The target is the cell shape determination protein CcmA from unclassified Pelagibacteraceae, possibly a single domain of it.

Target sequence: MSIFGNKEKEQNSSEEKFTFPHASEDQVNQSTLAQDIQIHGSVEAKDYINFDGSITGTIKAKTVNLGRSSYVKGSVTADQITVEGEVDGDIQGKDVYIKSSAKIKGTIRYSNIDIQDGSIINADLTIS

Starting nanobody, numbered sequentially along the chain: QVQLQESGGGLVQPGGSLRLSCAASGSGIRIILMGWYRQTPGNQRELVATINNKGRTSYADSLKGRFTISRENAENTVYLQMNSLKPEDTAIYYCKYLLSGGTGRAYNYWGQGTQVTVSS

Structure prediction before any mutation:
């Protein structure tokens, strides 16, 4: 279950010293769509989408994680894309991670790609 | 069983050229993607160029125009022609093949690496 990520546990940091660890960051929003959701259309978020449902259409965010139960027919665009589910269509990302459970048909455009052993790839792979 | 054999590395002066090759052997090979990567000590392997099973090529932006990837279908061999070499091209160069097995699943195979050294 995804929820709000590193949101403020303390923000304003201007106080620094401490350490880095806290320094402080922009708020990061996470949107999670569970496996029982079915969408016909577009899903767009500013930061993160964790998608485990079924969509015919488009997904766009800064980071998209497609879980094992996900099915996308259409396109996925993000700076970072991780795929554990099934995509029939187009993937456009800078850093693309294809996990061993993934099944992809169509096109993958990427700057960097990592494909784990065991995935099913019937796609045209092109650096963009 | 798939085996990769790289060759063509060596020592070359700045401005020179080298041609790397990588031959894949094994029965039942179905190639999805072939590529060259390079690595310097302490860093991750970085992509240099790829060529897919339809012959479409792609290159890392900083290397366009100096390096050319090509393939020879009959021999399951991929080549990297490297021209106008600079000292910063010094690295271990690895070939990588992404192959499809009889189950339709893809598997990565890496070569052992060949050293390219560009120095005066």
């Amino acid at each position: 279950m995804s929820i709000f990520g590193n949101k403020e546990k303390e923000q304003n940091s201007s106080e620094e010293k401490f350490t880095f660890p806290h320094a402080s960051e922009d708020q990061v929003n996470q949107s999670t769509l569970a496996q029982d959701i079915q969408i016909h259309g577009s899903v767009e978020a500013k930061d993160y989408i964790n998608f485990d449902g079924s969509i015919t259409g488009t997904i766009k965010a800064k980071t998209v994680n497609l879980g094992r139960s996900s099915y996308v027919k259409g396109s996925v665009t993000a700076d970072q894309i991780t795929v554990e589910g099934e995509v029939d269509g187009d993937i456009q990302g800078k850093d693309v991670y294809i996990k061993s459970s993934a099944k992809i048909k169509g096109t993958i455009r990427y700057s960097n790609i990592d494909i784990q052993d065991g995935s099913i790839i019937n796609a045209d792979l092109t650096i963009s | 069983q798939v085996q990769l054999q790289e060759s063509g590395g060596g020592l070359v002066q700045p401005g020179g050229s080298l041609r790397l090759s990588c031959a894949a052997s094994g029965s039942g090979i179905r190639i999805i993607l072939m590529g060259w990567y390079r690595q310097t000590p302490g860093n991750q392997r970085e992509l240099v160029a790829t060529i897919n099973n339809k012959g479409r090529t792609s290159y890392a932006d900083s290397l366009k125009g100096r390096f050319t990837i090509s393939r020879e279908n009959a021999e399951n061999t991929v080549y990297l022609q490297m021209n106008s070499l600079k000292p910063e091209d010094t690295a271990i160069y690895y070939c990588k093949y992404l192959l499809s097995g009889g189950t339709g699943r893809a598997y990565n195979y890496w070569g052992q690496g060949t050293q390219v050294t560009v120095s005066s």

All structures and binding changes here were predicted by computation, and none was confirmed by measurement.

Round 1 combined T50S in the nanobody's CDR2 with L98F/Y107W in CDR3, and was expected to reduce affinity sharply. T50 had grazed the target's Y110 and I127, L98 had rested against I115, and Y107 against D117 and G118. The variant could not be placed reliably on the target. The larger rings may have crowded the interface, but no single substitution could be blamed.

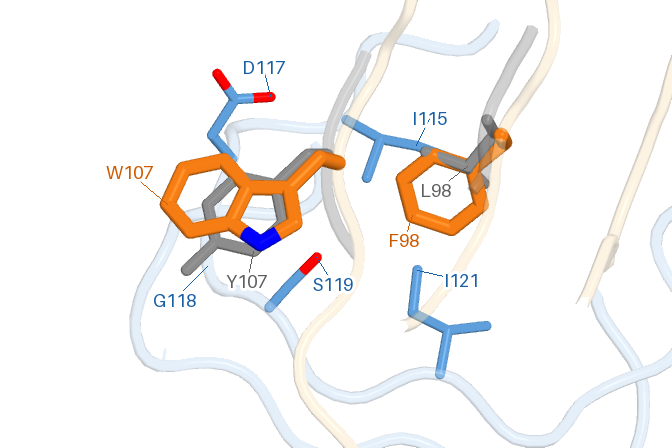
L98F and Y107W near target I115, D117 and G118, with old side chains in gray, new ones in orange and target residues in blue. The close-ups each come from a single predicted structure, whose polar contacts are dashed; only those that persist from model to model count as bonds in the text.

In round 2, R105S in CDR3 was also expected to reduce affinity greatly. The arginine had lain against the target's G118 and hydrogen-bonded to its backbone. With serine, no dependable complex emerged, suggesting that the short side chain could not replace arginine's reach.

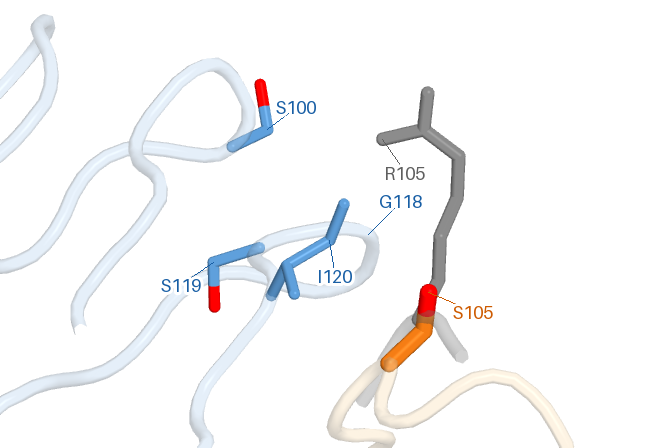
R105S beside target G118, S119 and I120.

Round 3 tried S58G in CDR2, which was expected to enhance affinity. Serine had touched the target's I127 and hydrogen-bonded to its backbone, whereas glycine only brushed it. In exchange, the binder's N52 gained a hydrogen bond to the backbone of target L125, and its R56 met target T126. Removing the side chain may have let CDR2 settle better along this strand. The variant became the current lead.

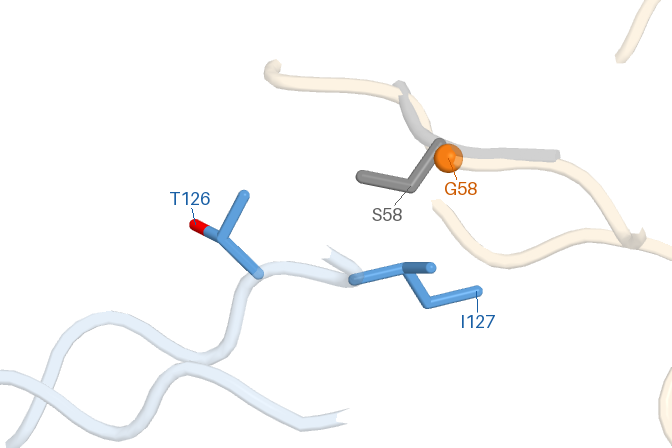
S58G next to target T126 and I127.

N52P, the CDR2 substitution in round 4, was expected to reduce affinity. Proline touched the target's L125 but could not donate a hydrogen bond to its backbone. The binder also lost the salt bridge from K54 to target D124 and the contact from R56 to T126, so the rigid ring probably disturbed its neighbors too.

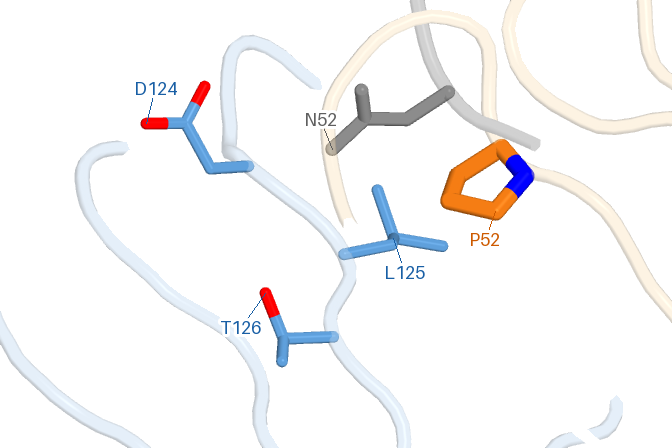
N52P facing target D124, L125 and T126.

Round 5 brought G58T, and affinity was expected to fall. Threonine reached the target's Y110 and I127, the binder's N52 and R56 picked up polar contacts with D124, and its R105 reached I120. However, framework residue L47 lost target I127, and K54 lost D124. With glycine outperforming both serine and threonine, a side chain here seemed to interfere with the surrounding fit.

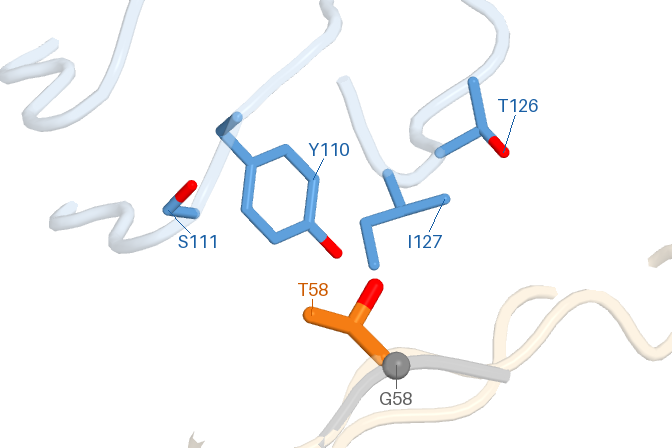
G58T near target Y110 and I127, with the old binder laid onto the new pose.

Round 6 changed one residue in each CDR with I32W/N53K/N108H, and a steep reduction in affinity was expected. I32 had leaned on the target's I121, N53 had skimmed D124, and N108 had hydrogen-bonded to D117 and the backbone of I115. No credible binding arrangement remained. Disrupting N108's bonds was one plausible cause, though the substitutions were not separated.

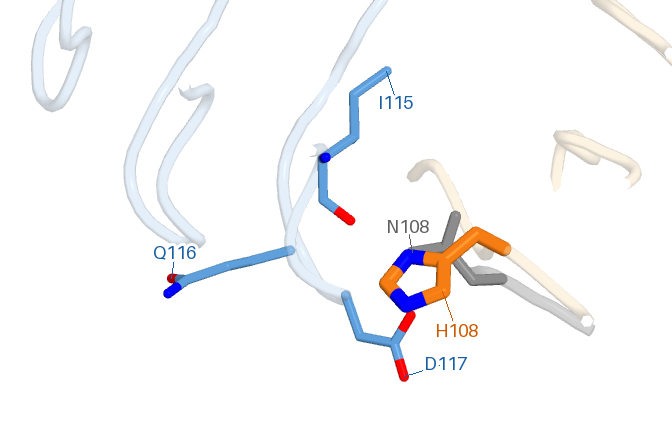
N108H alongside target I115, Q116 and D117.

In round 7, Y59V in CDR2 was expected to enhance affinity. Both tyrosine and valine made only glancing contact with the target's I127, so the benefit was probably indirect. Elsewhere, the binder's T50 gained a hydrogen bond to target Y110, and R105 came against I120. Y59V joined S58G in the current lead.

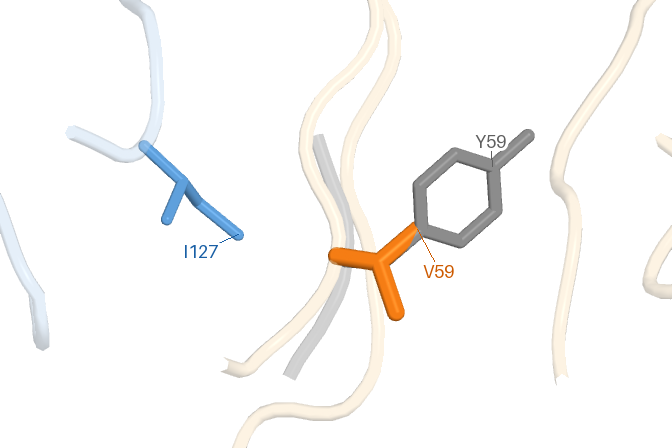
Y59V near target I127.

Round 8 tested N108Y in CDR3, which was expected to reduce affinity substantially. Tyrosine kept the main-chain hydrogen bond to the target's D117 and rested against I115, but lost the asparagine's other hydrogen bonds to those residues. The binder's T50 also lost its bond to Y110, and L98 its contact with I115. As the earlier histidine variant had hinted, a ring seemed a poor substitute for a compact amide.

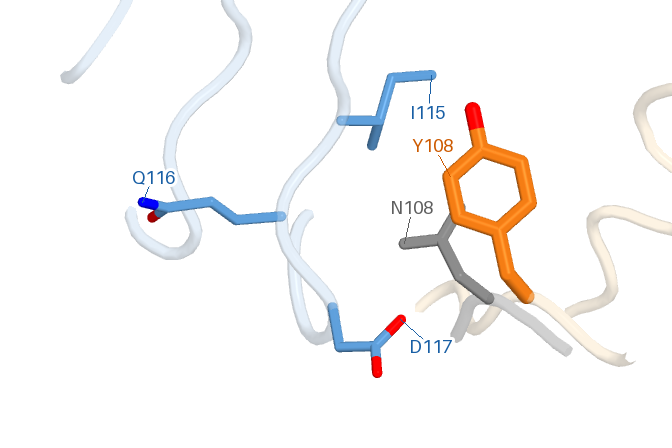
N108Y beside target I115, Q116 and D117.

With L33F in CDR1, round 9 was expected to reduce affinity. Phenylalanine preserved leucine's contact with the target's L125 and extended to I115, but the binder's I32 came away from I121. The extra bulk may have gained one hydrophobic contact by displacing another.

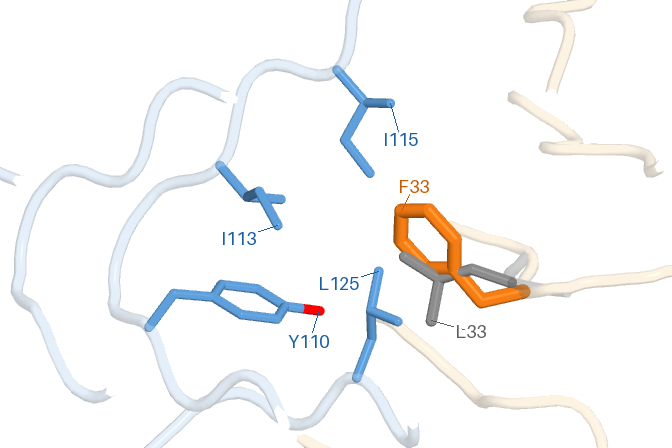
L33F among target Y110, I113, I115 and L125.

Round 10 paired L33V in CDR1 with K54H/R56Y in CDR2, for a large expected reduction in affinity. Valine still met the target's L125, histidine replaced the salt bridge to D124 with a hydrogen bond, and tyrosine largely gave up T126. The binder's A106 reached I121, while T50 lost its bond to Y110. Removing positive charge near an aspartate may have hurt, but its share was uncertain.

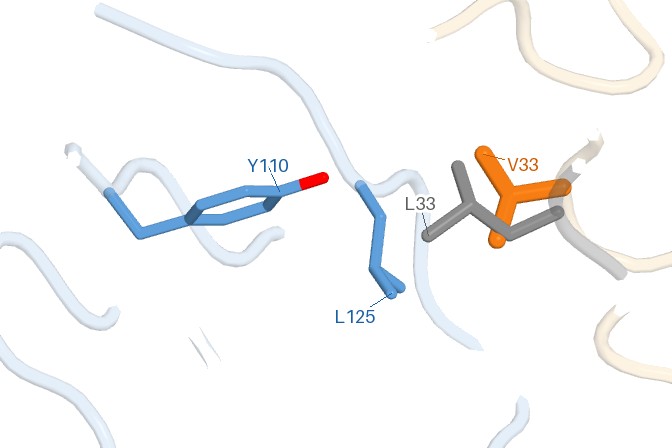
L33V near target Y110 and L125.

In round 11, R56K/T57P in CDR2 together with Y107T in CDR3 was expected to enhance affinity. Lysine maintained the contact with the target's T126, and position 57 had no consistent target contact before or after. Threonine at 107 only grazed D117, where tyrosine had rested, while the binder's T50 fitted more closely against Y110. These modest shifts did not reveal which substitution helped, and all three entered the current lead.

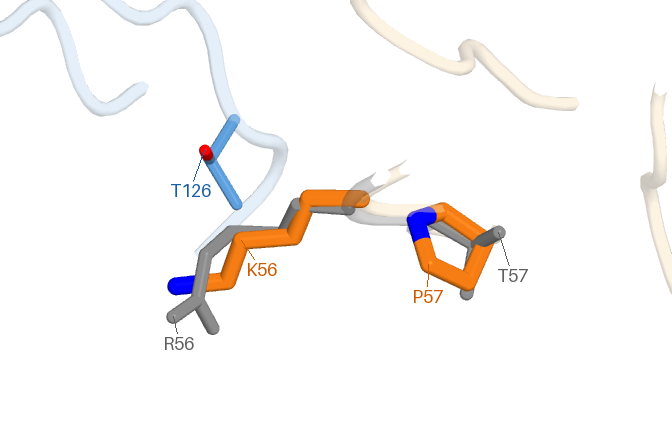
R56K and T57P near target T126.

Round 12 introduced L98N in CDR3, and affinity was expected to drop markedly. Asparagine still touched the target's I115, so the contacts alone did not explain the loss. Pressing a polar amide against a hydrophobic side chain probably cost hydration without supplying a hydrogen-bond partner.

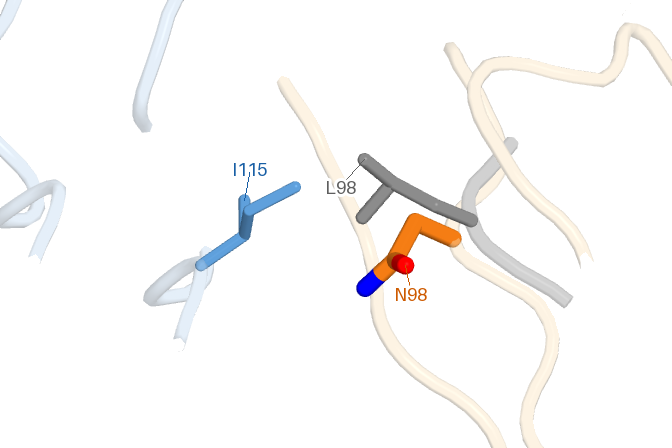
L98N against target I115.

L33F/T50D/G104P, spanning the three CDRs in round 13, was expected to reduce affinity heavily. Phenylalanine kept the target's L125 and added I113. Aspartate retained the hydrogen bond to Y110 but shifted its packing to I127. Proline sat against I120, where glycine had skimmed S119 through I121, and the binder's L47 reached N112. A charge beside hydrophobic I127 may have been costly, although L33F had already been unfavorable alone.

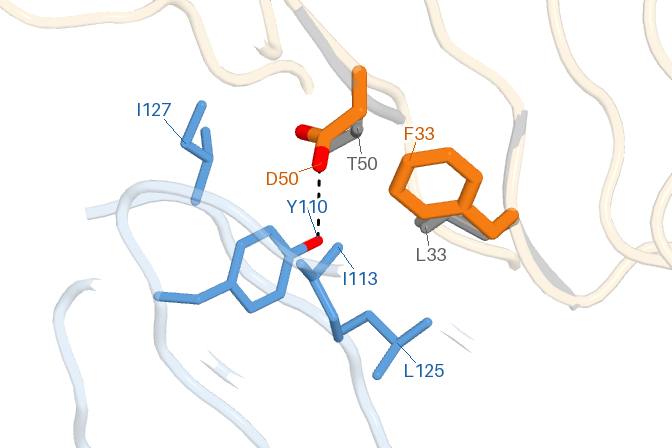
T50D and L33F near target Y110, I113, L125 and I127.

Round 14 made the single CDR2 substitution T50I, with a major reduction in affinity expected. Isoleucine contacted the target's Y110 and I127 but lacked a hydroxyl to hydrogen-bond with Y110. Since the serine and aspartate combinations had also fared badly, threonine's shape may have mattered along with its polarity.

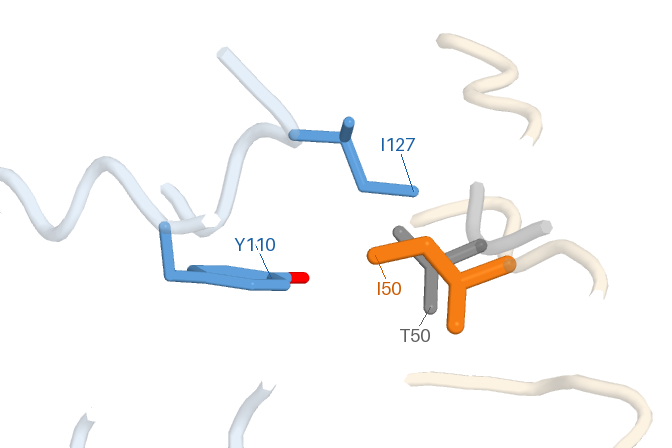
T50I beside target Y110 and I127.

In round 15, V59P in CDR2 was expected to reduce affinity considerably. Proline brushed the target's I127 just as valine had, leaving the contacts uninformative. Its restricted backbone and missing amide hydrogen may have strained the nanobody itself.

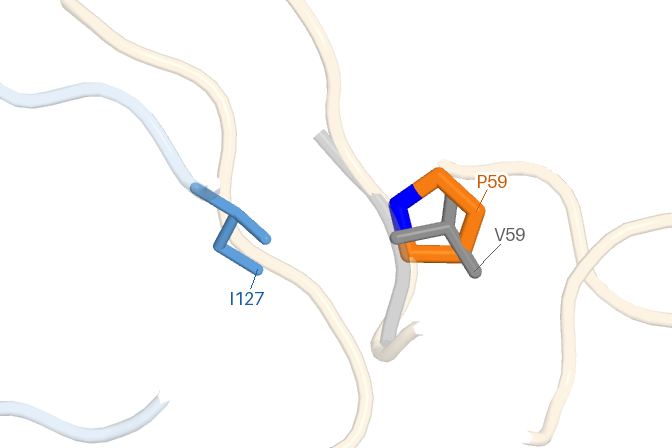
V59P close to target I127.

Round 16 tried A106T in CDR3, which was expected to leave affinity essentially unchanged. Threonine kept alanine's main-chain pairing with the target's G118 and S119, added hydrogen bonds to Q116, G118 and S119, and lay against S119 and I121. Meanwhile, the binder's I32 lost I121, perhaps offsetting those gains. The current lead kept alanine.

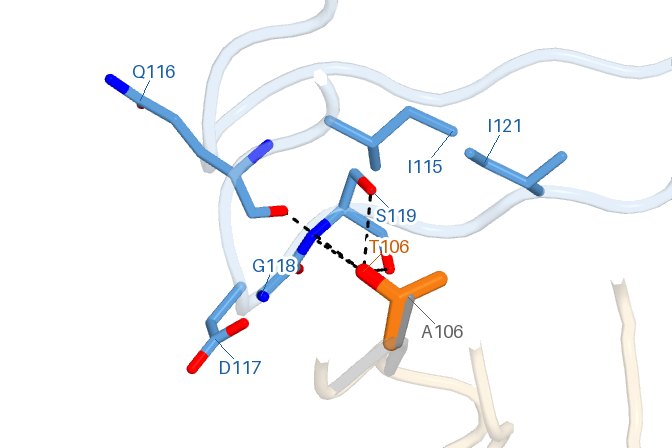
A106T among target Q116, G118, S119 and I121.

The best design was therefore the round 11 lead, carrying R56K/T57P/S58G/Y59V/Y107T. It had a confidently modelled interface and was expected to have much higher affinity than the starting nanobody.

Final sequence: QVQLQESGGGLVQPGGSLRLSCAASGSGIRIILMGWYRQTPGNQRELVATINNKGKPGVADSLKGRFTISRENAENTVYLQMNSLKPEDTAIYYCKYLLSGGTGRATNYWGQGTQVTVSS

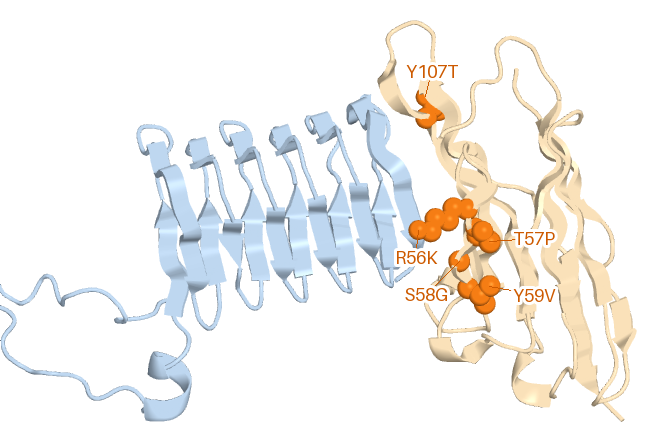
The whole final complex, with the target in pale blue, the binder in pale orange and side chains that differ from the start as orange spheres.

For this target, the predictions favored a binder that combined backbone hydrogen bonds with moderately sized hydrophobic side chains. In CDR3, that meant a long arginine at 105 reaching the target's G118 and I120, alanine or threonine at 106 pairing with G118 and S119, and asparagine at 108 bonding to I115 and D117. The binder's aliphatic I32, L33, L47 and L98 covered the target's I121, L125, Y110 with I127, and I115, respectively.

In CDR2, the favored residues were threonine at 50 for target Y110, asparagine at 52 for the L125 backbone, and lysines at 54 and 56 for D124 and T126. Glycine at 58 and valine at 59 appeared to help the nearby residues fit while making little contact themselves.

The predictions argued against aromatic rings at binder positions 33 and 108, a polar amide at 98, isoleucine at 50, a short side chain at 105, and proline at 52 or 59. Added contacts were not enough on their own, especially when they came at the expense of existing ones.